The target is chloroplastic pyridoxal reductase (PLR1) from Arabidopsis thaliana.

Target sequence: CSNNTSNITTFKPLKLPLFWPWQKVKMGPLSVSPMGFGTWAWGNQLLWGYQTSMDDQLQQAFELALENGINLFDTADSYGTGRLNGQSERLLGKFIKESQGLKGKQNEVVVATKFAAYPWRLTSGQFVNACRASLDRLQIDQLGIGQLHWSTASYAPLQELVLWDGLVQMYEKGLVRAVGVSNYGPQQLVKIHDYLKTRGVPLCSAQVQFSLLSMGKEQLEIKSICDELGIRLISYSPLGLGMLTGKYSSSKLPTGPRSLLFRQILPGLEPLLLALSEIAKKRGKTMPQVAINWCICKGTVPIPGIKSVRHVEDNLGALGWKLTNDEQLQLEYAAKESPKSMIQNIFQTR

Starting minibinder sequence: MKIRVEIRVESDDPEVLRYIALLIKWLVEEISKKYGVKVEVEIEERDGELRIRVEIEGDNPEALEKALEELLWRIMYLALELGAEVEIRIERE

Structure prediction before any mutation:
Amino acid sequence: CSNNTSNITTFKPLKLPLFWPWQKVKMGPLSVSPMGFGTWAWGNQLLWGYQTSMDDQLQQAFELALENGINLFDTADSYGTGRLNGQSERLLGKFIKESQGLKGKQNEVVVATKFAAYPWRLTSGQFVNACRASLDRLQIDQLGIGQLHWSTASYAPLQELVLWDGLVQMYEKGLVRAVGVSNYGPQQLVKIHDYLKTRGVPLCSAQVQFSLLSMGKEQLEIKSICDELGIRLISYSPLGLGMLTGKYSSSKLPTGPRSLLFRQILPGLEPLLLALSEIAKKRGKTMPQVAINWCICKGTVPIPGIKSVRHVEDNLGALGWKLTNDEQLQLEYAAKESPKSMIQNIFQTR
Amino acid sequence: MKIRVEIRVESDDPEVLRYIALLIKWLVEEISKKYGVKVEVEIEERDGELRIRVEIEGDNPEALEKALEELLWRIMYLALELGAEVEIRIERE
């Protein structure tokens, strides 16, 4: 008689807050993946080495991101140098239009673009026309998010009110599903939130430099205001322009003008880079994956750049797991112990 | 002690170049105040290009290096945000 009876106890795995692409986060009326991708390298020849011969690989990288559930892509009307002015938006629009996976579903991609606060944009109508030009380059009828790229409060506060009215008009005309800002400091962020609220326009996002290299008092204050006001913070430069990748050292610098900054800064980042390397090794992850995961742990939506299929594959590995609270504290302590950090964008206000 | 910085900026749009020139003039004045260093700036515009020469001078080497570091960061993000090509040379004396 062969009777093997046993009570099978099934253990349910602990439900941890994991950052899977299908676990969308709210951004005003939008649902976005917990990570997006930035396109600022598309058409930037000097800083990022862009050449048109790279477009097929960029398209493959875009498709890989889509296939893995990424739906947020950030661009700007100022991206692209020289003859390539507007190239970032044109490429993104081309890739969306040509995507077989999006056929009939192009509206499921959340396109976020930014409109430069040039001093010659002096009326709300001119600002609305900038949005229409972006829609034309993107070959789409509506943006997910239209963003004012920076505040003019420091040098042209009266212009800023005109640009805010332009955002209101973009929203009211249905050119954008939501509005946001980039490079707004704590004081200006509250002011624009209140201005838009009285006009029935929710501010859905704020985009700033936020990373283990850029988490000082002011950036944390911005994050706190975003949390209080229901604004989603988008983190740009989550890898510190490449400083947090582990690829570079004082004897192995990137090409181009970044080399000047890396030479000045990298020697002062050793405590942070060691902590990143340690945690990456322990978790079976890469340093970029840890740095990006940290941004997500802080409740931000990071937008690392798309540069190649390999880079997108690596960045996608930041999803589906979470740093422990102790690991987050270890990284933050190491960042504070490092004598160097990133300095904010010239355009960030108070 | 002096640090000389030569910056070349290229853009097809002369209005963007003039805007960059204004932003750099504002930036160097802010750096001068913040770090207590003397800053001289000369700007020349020709044929789709700005040539900017910045001299940073002071008695405190740490202040000079911090001023240089902030200048480099700010110029890098300026080029990024405005889609401008930039080249930078630095000489220390």

All structures and mutational effects described here come from computation, and none has been measured experimentally.

The first trial pairs W73F and E81Q on the binder's second helix and is predicted to impair binding. Trp73 lies against the target's Leu241, Met243, Leu261, Ile265, Met342 and Ile343, and the smaller phenylalanine loses the first two. Gln81 keeps the hydrogen bonds to target Ser78 and Asn345 but gives up those Glu81 makes to His149 and Asn183. Either loss could be responsible.

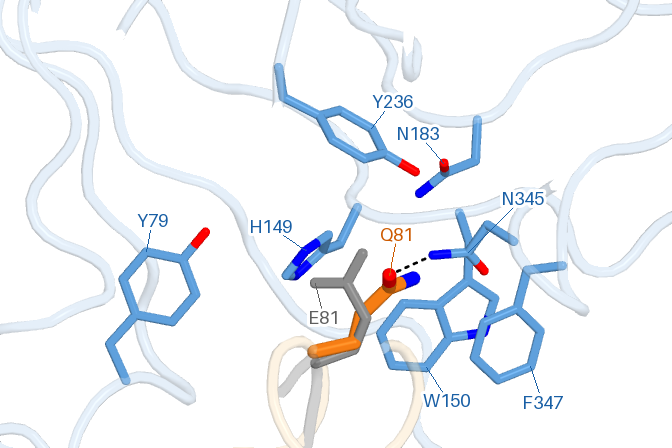
E81Q near target His149, Asn183 and Asn345, with the old side chain gray, the new one orange and target residues blue. In every panel, a dashed line is a polar contact in that particular model; the text counts only contacts that most of the models share.

W73Y alone scores level with the starting design, which remains the running best. Tyrosine lets go of target Leu241, Met243 and Ile265 but hydrogen-bonds to Gln209 and the Ile343 backbone, so polar gains may offset the lost hydrophobic surface.

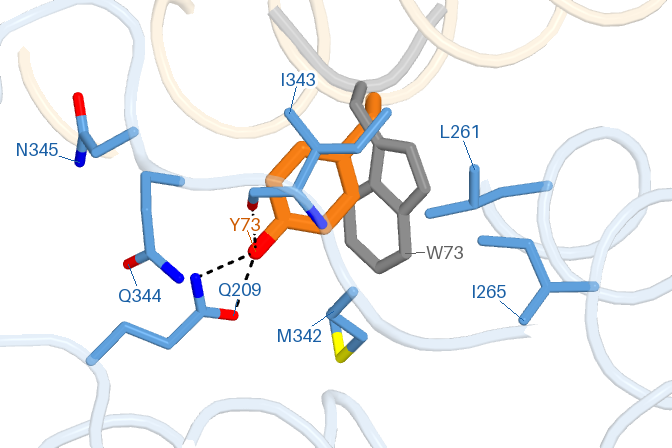
W73Y among target Gln209, Leu261, Met342 and Ile343.

Combining W73F with L78F, also on the second helix, is predicted to diminish binding sharply. Phe73 now reaches only target Leu241 and Leu261, while Phe78 keeps Ile346 but loses the leucine's contact with Phe347. The binder sits differently, perhaps because a rigid ring fits poorly at position 78, though that mutation is not tested alone.

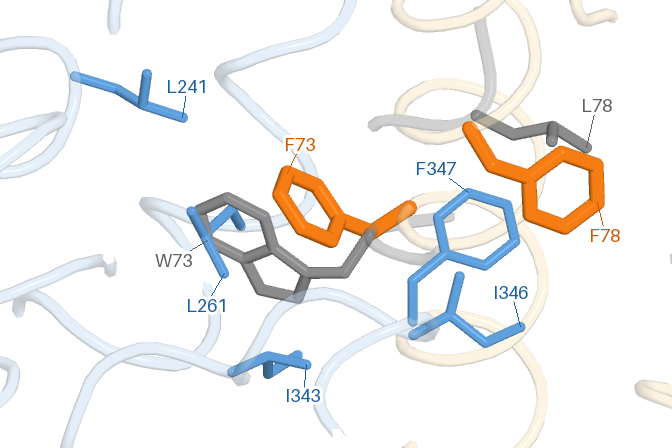
W73F and L78F, with the old binder laid onto the new pose, near target Leu241, Leu261, Ile346 and Phe347.

Next, W73F comes with R18E on the first helix, and the pair scores slightly above the start, becoming the running best. Neither residue at position 18 has a steady target contact. Phe73 holds target Leu261, Ile265, Met342 and Ile343, and the binder's Glu65, Glu69 and Arg92 pick up target Gln264. Since Phe73 has these same partners in the first trial, E81Q looks the likelier cause of that setback.

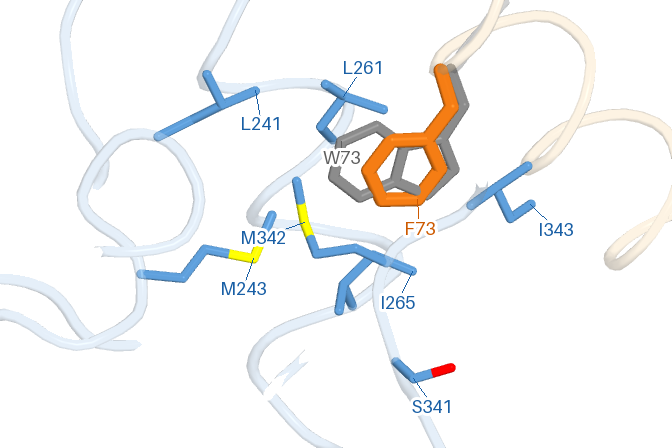
W73F surrounded by target Leu241, Met243, Leu261, Ile265, Met342 and Ile343.

On this new background, E70A in the second helix leaves predicted binding essentially unchanged and is not kept. Glu70 rests against target Ile343, which alanine only grazes, suggesting that this contact contributes little.

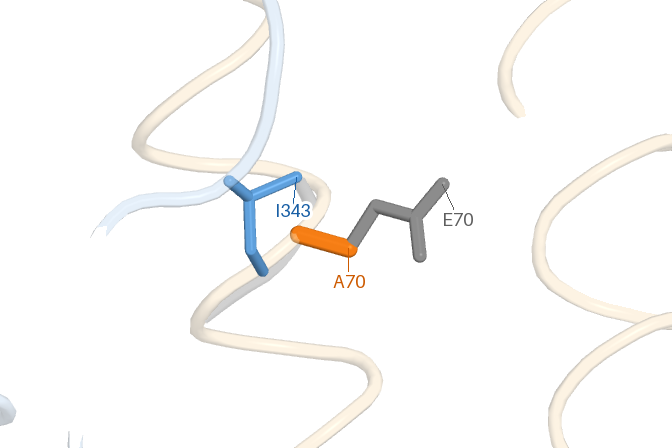
E70A beside target Ile343.

The reversion E18R, together with R89E on the fourth strand, scores on a par with the running best, and both are set aside. Neither position engages the target steadily with either charge, which probably explains the indifference.

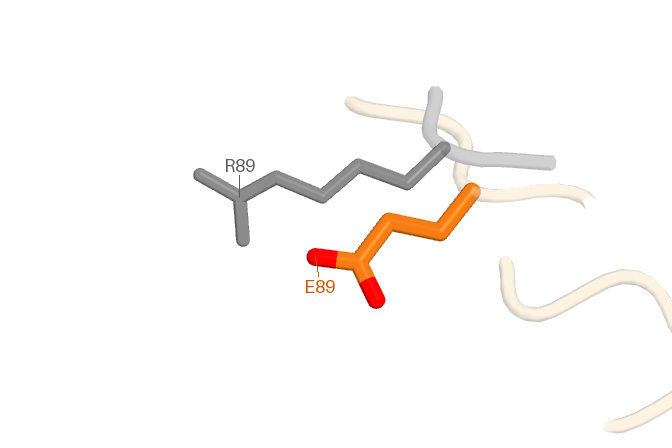
R89E, with no target residue close enough to draw.

Trying E18R with the loop mutation S11T also makes no appreciable difference to the prediction. Thr11 just brushes target Gly82, where serine has no steady partner, and Arg18 still has none. Peripheral contacts come and go, and the running best stands.

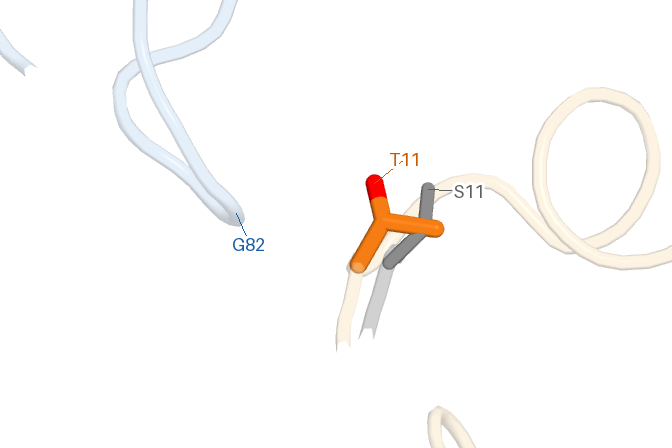
S11T next to target Gly82.

A84S, in the loop after the second helix, scores about the same and is dropped. Alanine sits at the edge of contact with target Thr81, and serine adds only a glancing approach to Asn44, without a steady hydrogen bond for its hydroxyl.

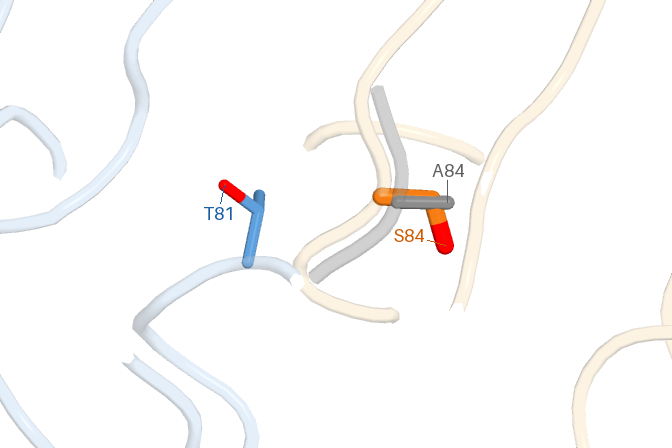
A84S beside target Thr81.

The next trial combines E15R on the first helix, M76F and L78M on the second, and E85D on the fourth strand. It is predicted to boost binding, and all four mutations are carried forward. Where Met76 touches target Pro257 and Leu261, Phe76 also reaches Leu47, Leu241 and Arg258. Arg15 lies against target Trp120 as the glutamate does, and Met78 retains Ile346 but loses Phe347. The shorter Asp85 keeps hydrogen bonds to target Thr81 and the Leu46 backbone while releasing Gln45. Better filling of a largely hydrophobic recess by Phe76 is a plausible explanation, but the four effects cannot be separated.

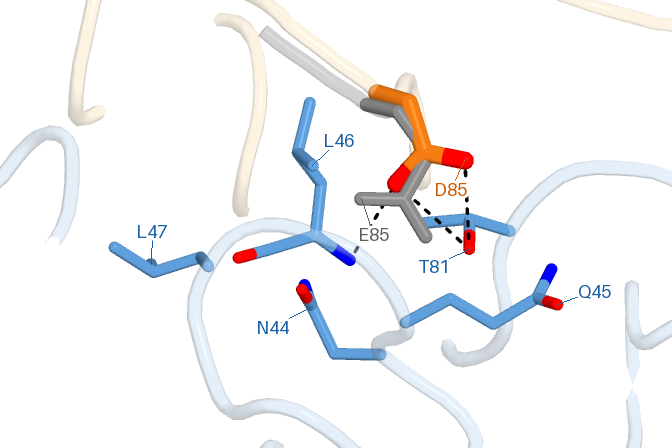
E85D alongside target Gln45, Leu46 and Thr81.

R74Y, on the second helix, scores below the running best. Tyrosine preserves the packing against target Ile343 and Ile346 but loses arginine's hydrogen bonds to the Gln344 and Asn345 backbone. This target loop appears to prefer a long, flexible donor that can reach its main chain.

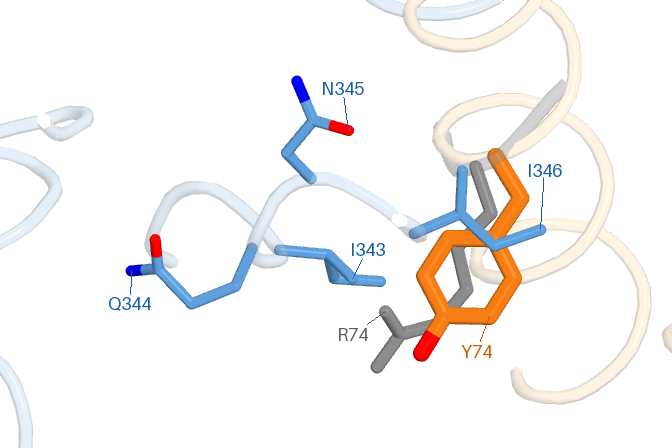
R74Y against target Ile343, Gln344, Asn345 and Ile346.

Three first-helix mutations, E18R, Y19F and L27M, are together predicted to impair binding. Without its hydroxyl, residue 19 loses hydrogen bonds to target Trp150 and Tyr155, although the ring contacts both and gains Phe347. Met27 touches target Ile346 just as leucine does, and Arg18 remains uninvolved. The binder's Arg74 also loses its bond to the target Gln344 backbone, so the cost may be partly indirect.

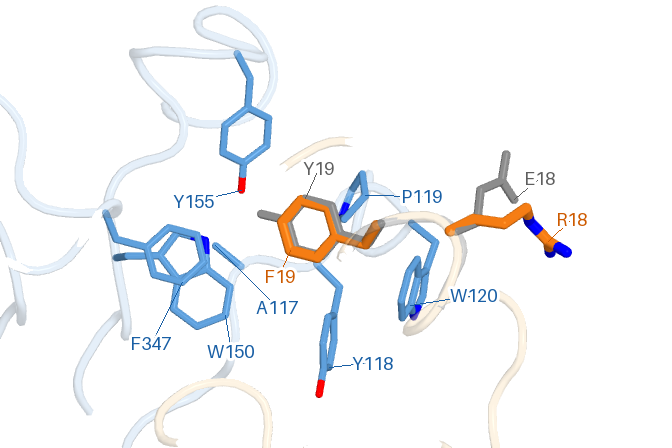
Y19F and E18R, with target Tyr118, Pro119, Trp150, Tyr155 and Phe347.

Pairing Y19F with E70M is predicted to improve binding slightly, and both join the running best. Phe19 again forgoes the tyrosine's hydrogen bonds, here sitting against target Pro119, Tyr155 and Phe347. Met70 hardly reaches target Ile343, while the binder's Glu65, Leu68 and Glu69 gain contacts with target Gln264. Contacts at the mutated sites do not explain the gain, but the hydroxyl seems dispensable, so its loss alone is unlikely to account for the previous trial.

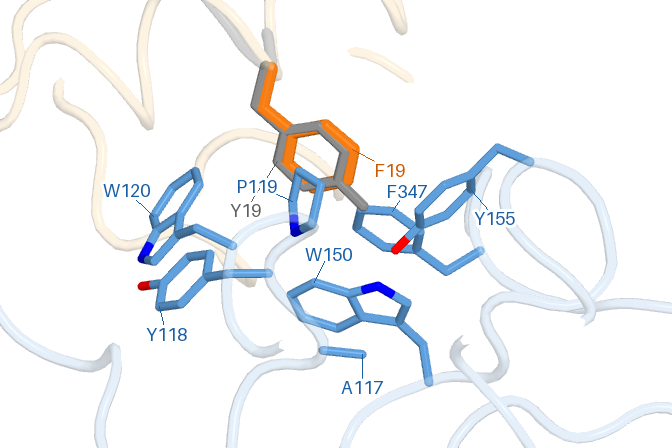
Y19F among target Pro119, Trp150, Tyr155 and Phe347.

With E81Y, on the second helix, the design scores below the running best. Tyrosine retains the hydrogen bonds to target Ser78, His149, Asn183 and Asn345 and even adds packing against Trp40 and Trp150. Elsewhere, however, binder Asp12 loses target Gly82 and Arg83. Taken with E81Q, this suggests that the polar site prefers a carboxylate, with tyrosine's bulk possibly a further penalty.

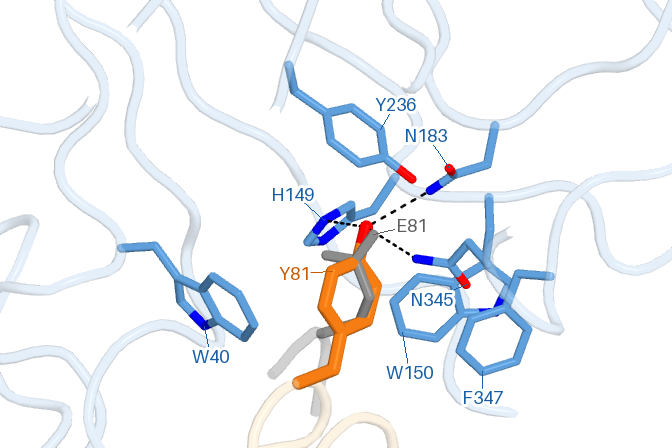
E81Y amid target Trp40, His149, Trp150, Asn183 and Asn345.

A84N and D85H, where the loop enters the fourth strand, leave predicted binding about where it is and are not adopted. Asn84, like alanine, only skims the target, and His85 loses the aspartate's hydrogen bonds to target Leu46 and Thr81. Either those bonds matter little or new packing, such as binder Phe19 against target Trp150, compensates.

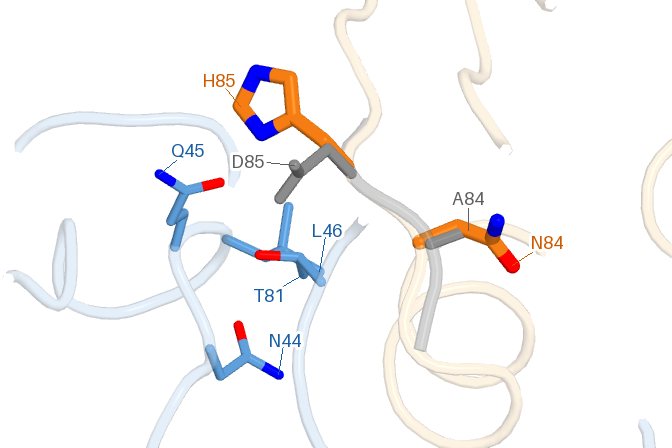
D85H and A84N near target Asn44, Gln45, Leu46 and Thr81.

The best design overall carries E15R, R18E, Y19F, E70M, W73F, M76F, L78M and E85D. It scores far above the start, and its interface is predicted with confidence.

Final sequence: MKIRVEIRVESDDPRVLEFIALLIKWLVEEISKKYGVKVEVEIEERDGELRIRVEIEGDNPEALEKALEMLLFRIFYMALELGADVEIRIERE

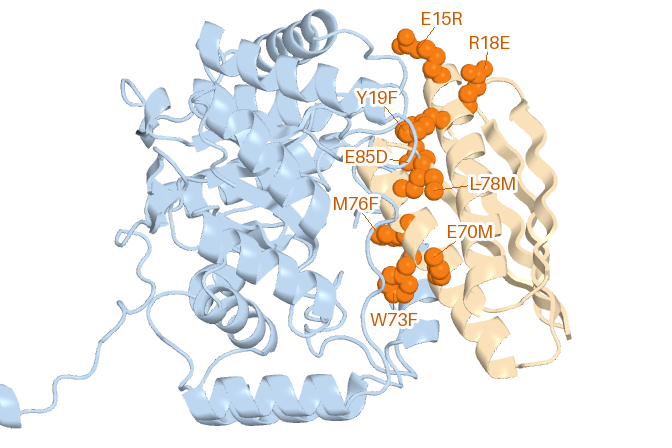
The whole final complex, with the target pale blue, the binder pale orange and side chains that differ from the start as orange spheres.

The predictions favor a binder whose second helix combines hydrophobic packing with specific polar anchors. Aromatic rings suit position 73, against target Leu261, Ile265, Met342 and Ile343, and position 76, between target Leu47, Leu241 and Pro257. Glutamate is preferred at 81, facing target His149, Asn183 and Asn345, and arginine at 74, reaching the target backbone at Gln344. Binder Tyr77 hydrogen-bonds to target Gln209 and Ser237, although it is never varied. On the first helix, position 19 takes an aromatic ring beside target Pro119 and Tyr155, with no evident need for a hydroxyl.

Binder positions 11, 18, 70, 84, 85 and 89 appear tolerant of the substitutions tried. The predictions argue against tyrosine at 74 or 81 and, less certainly because they come with other mutations, against glutamine at 81, phenylalanine at 78 and methionine at 27.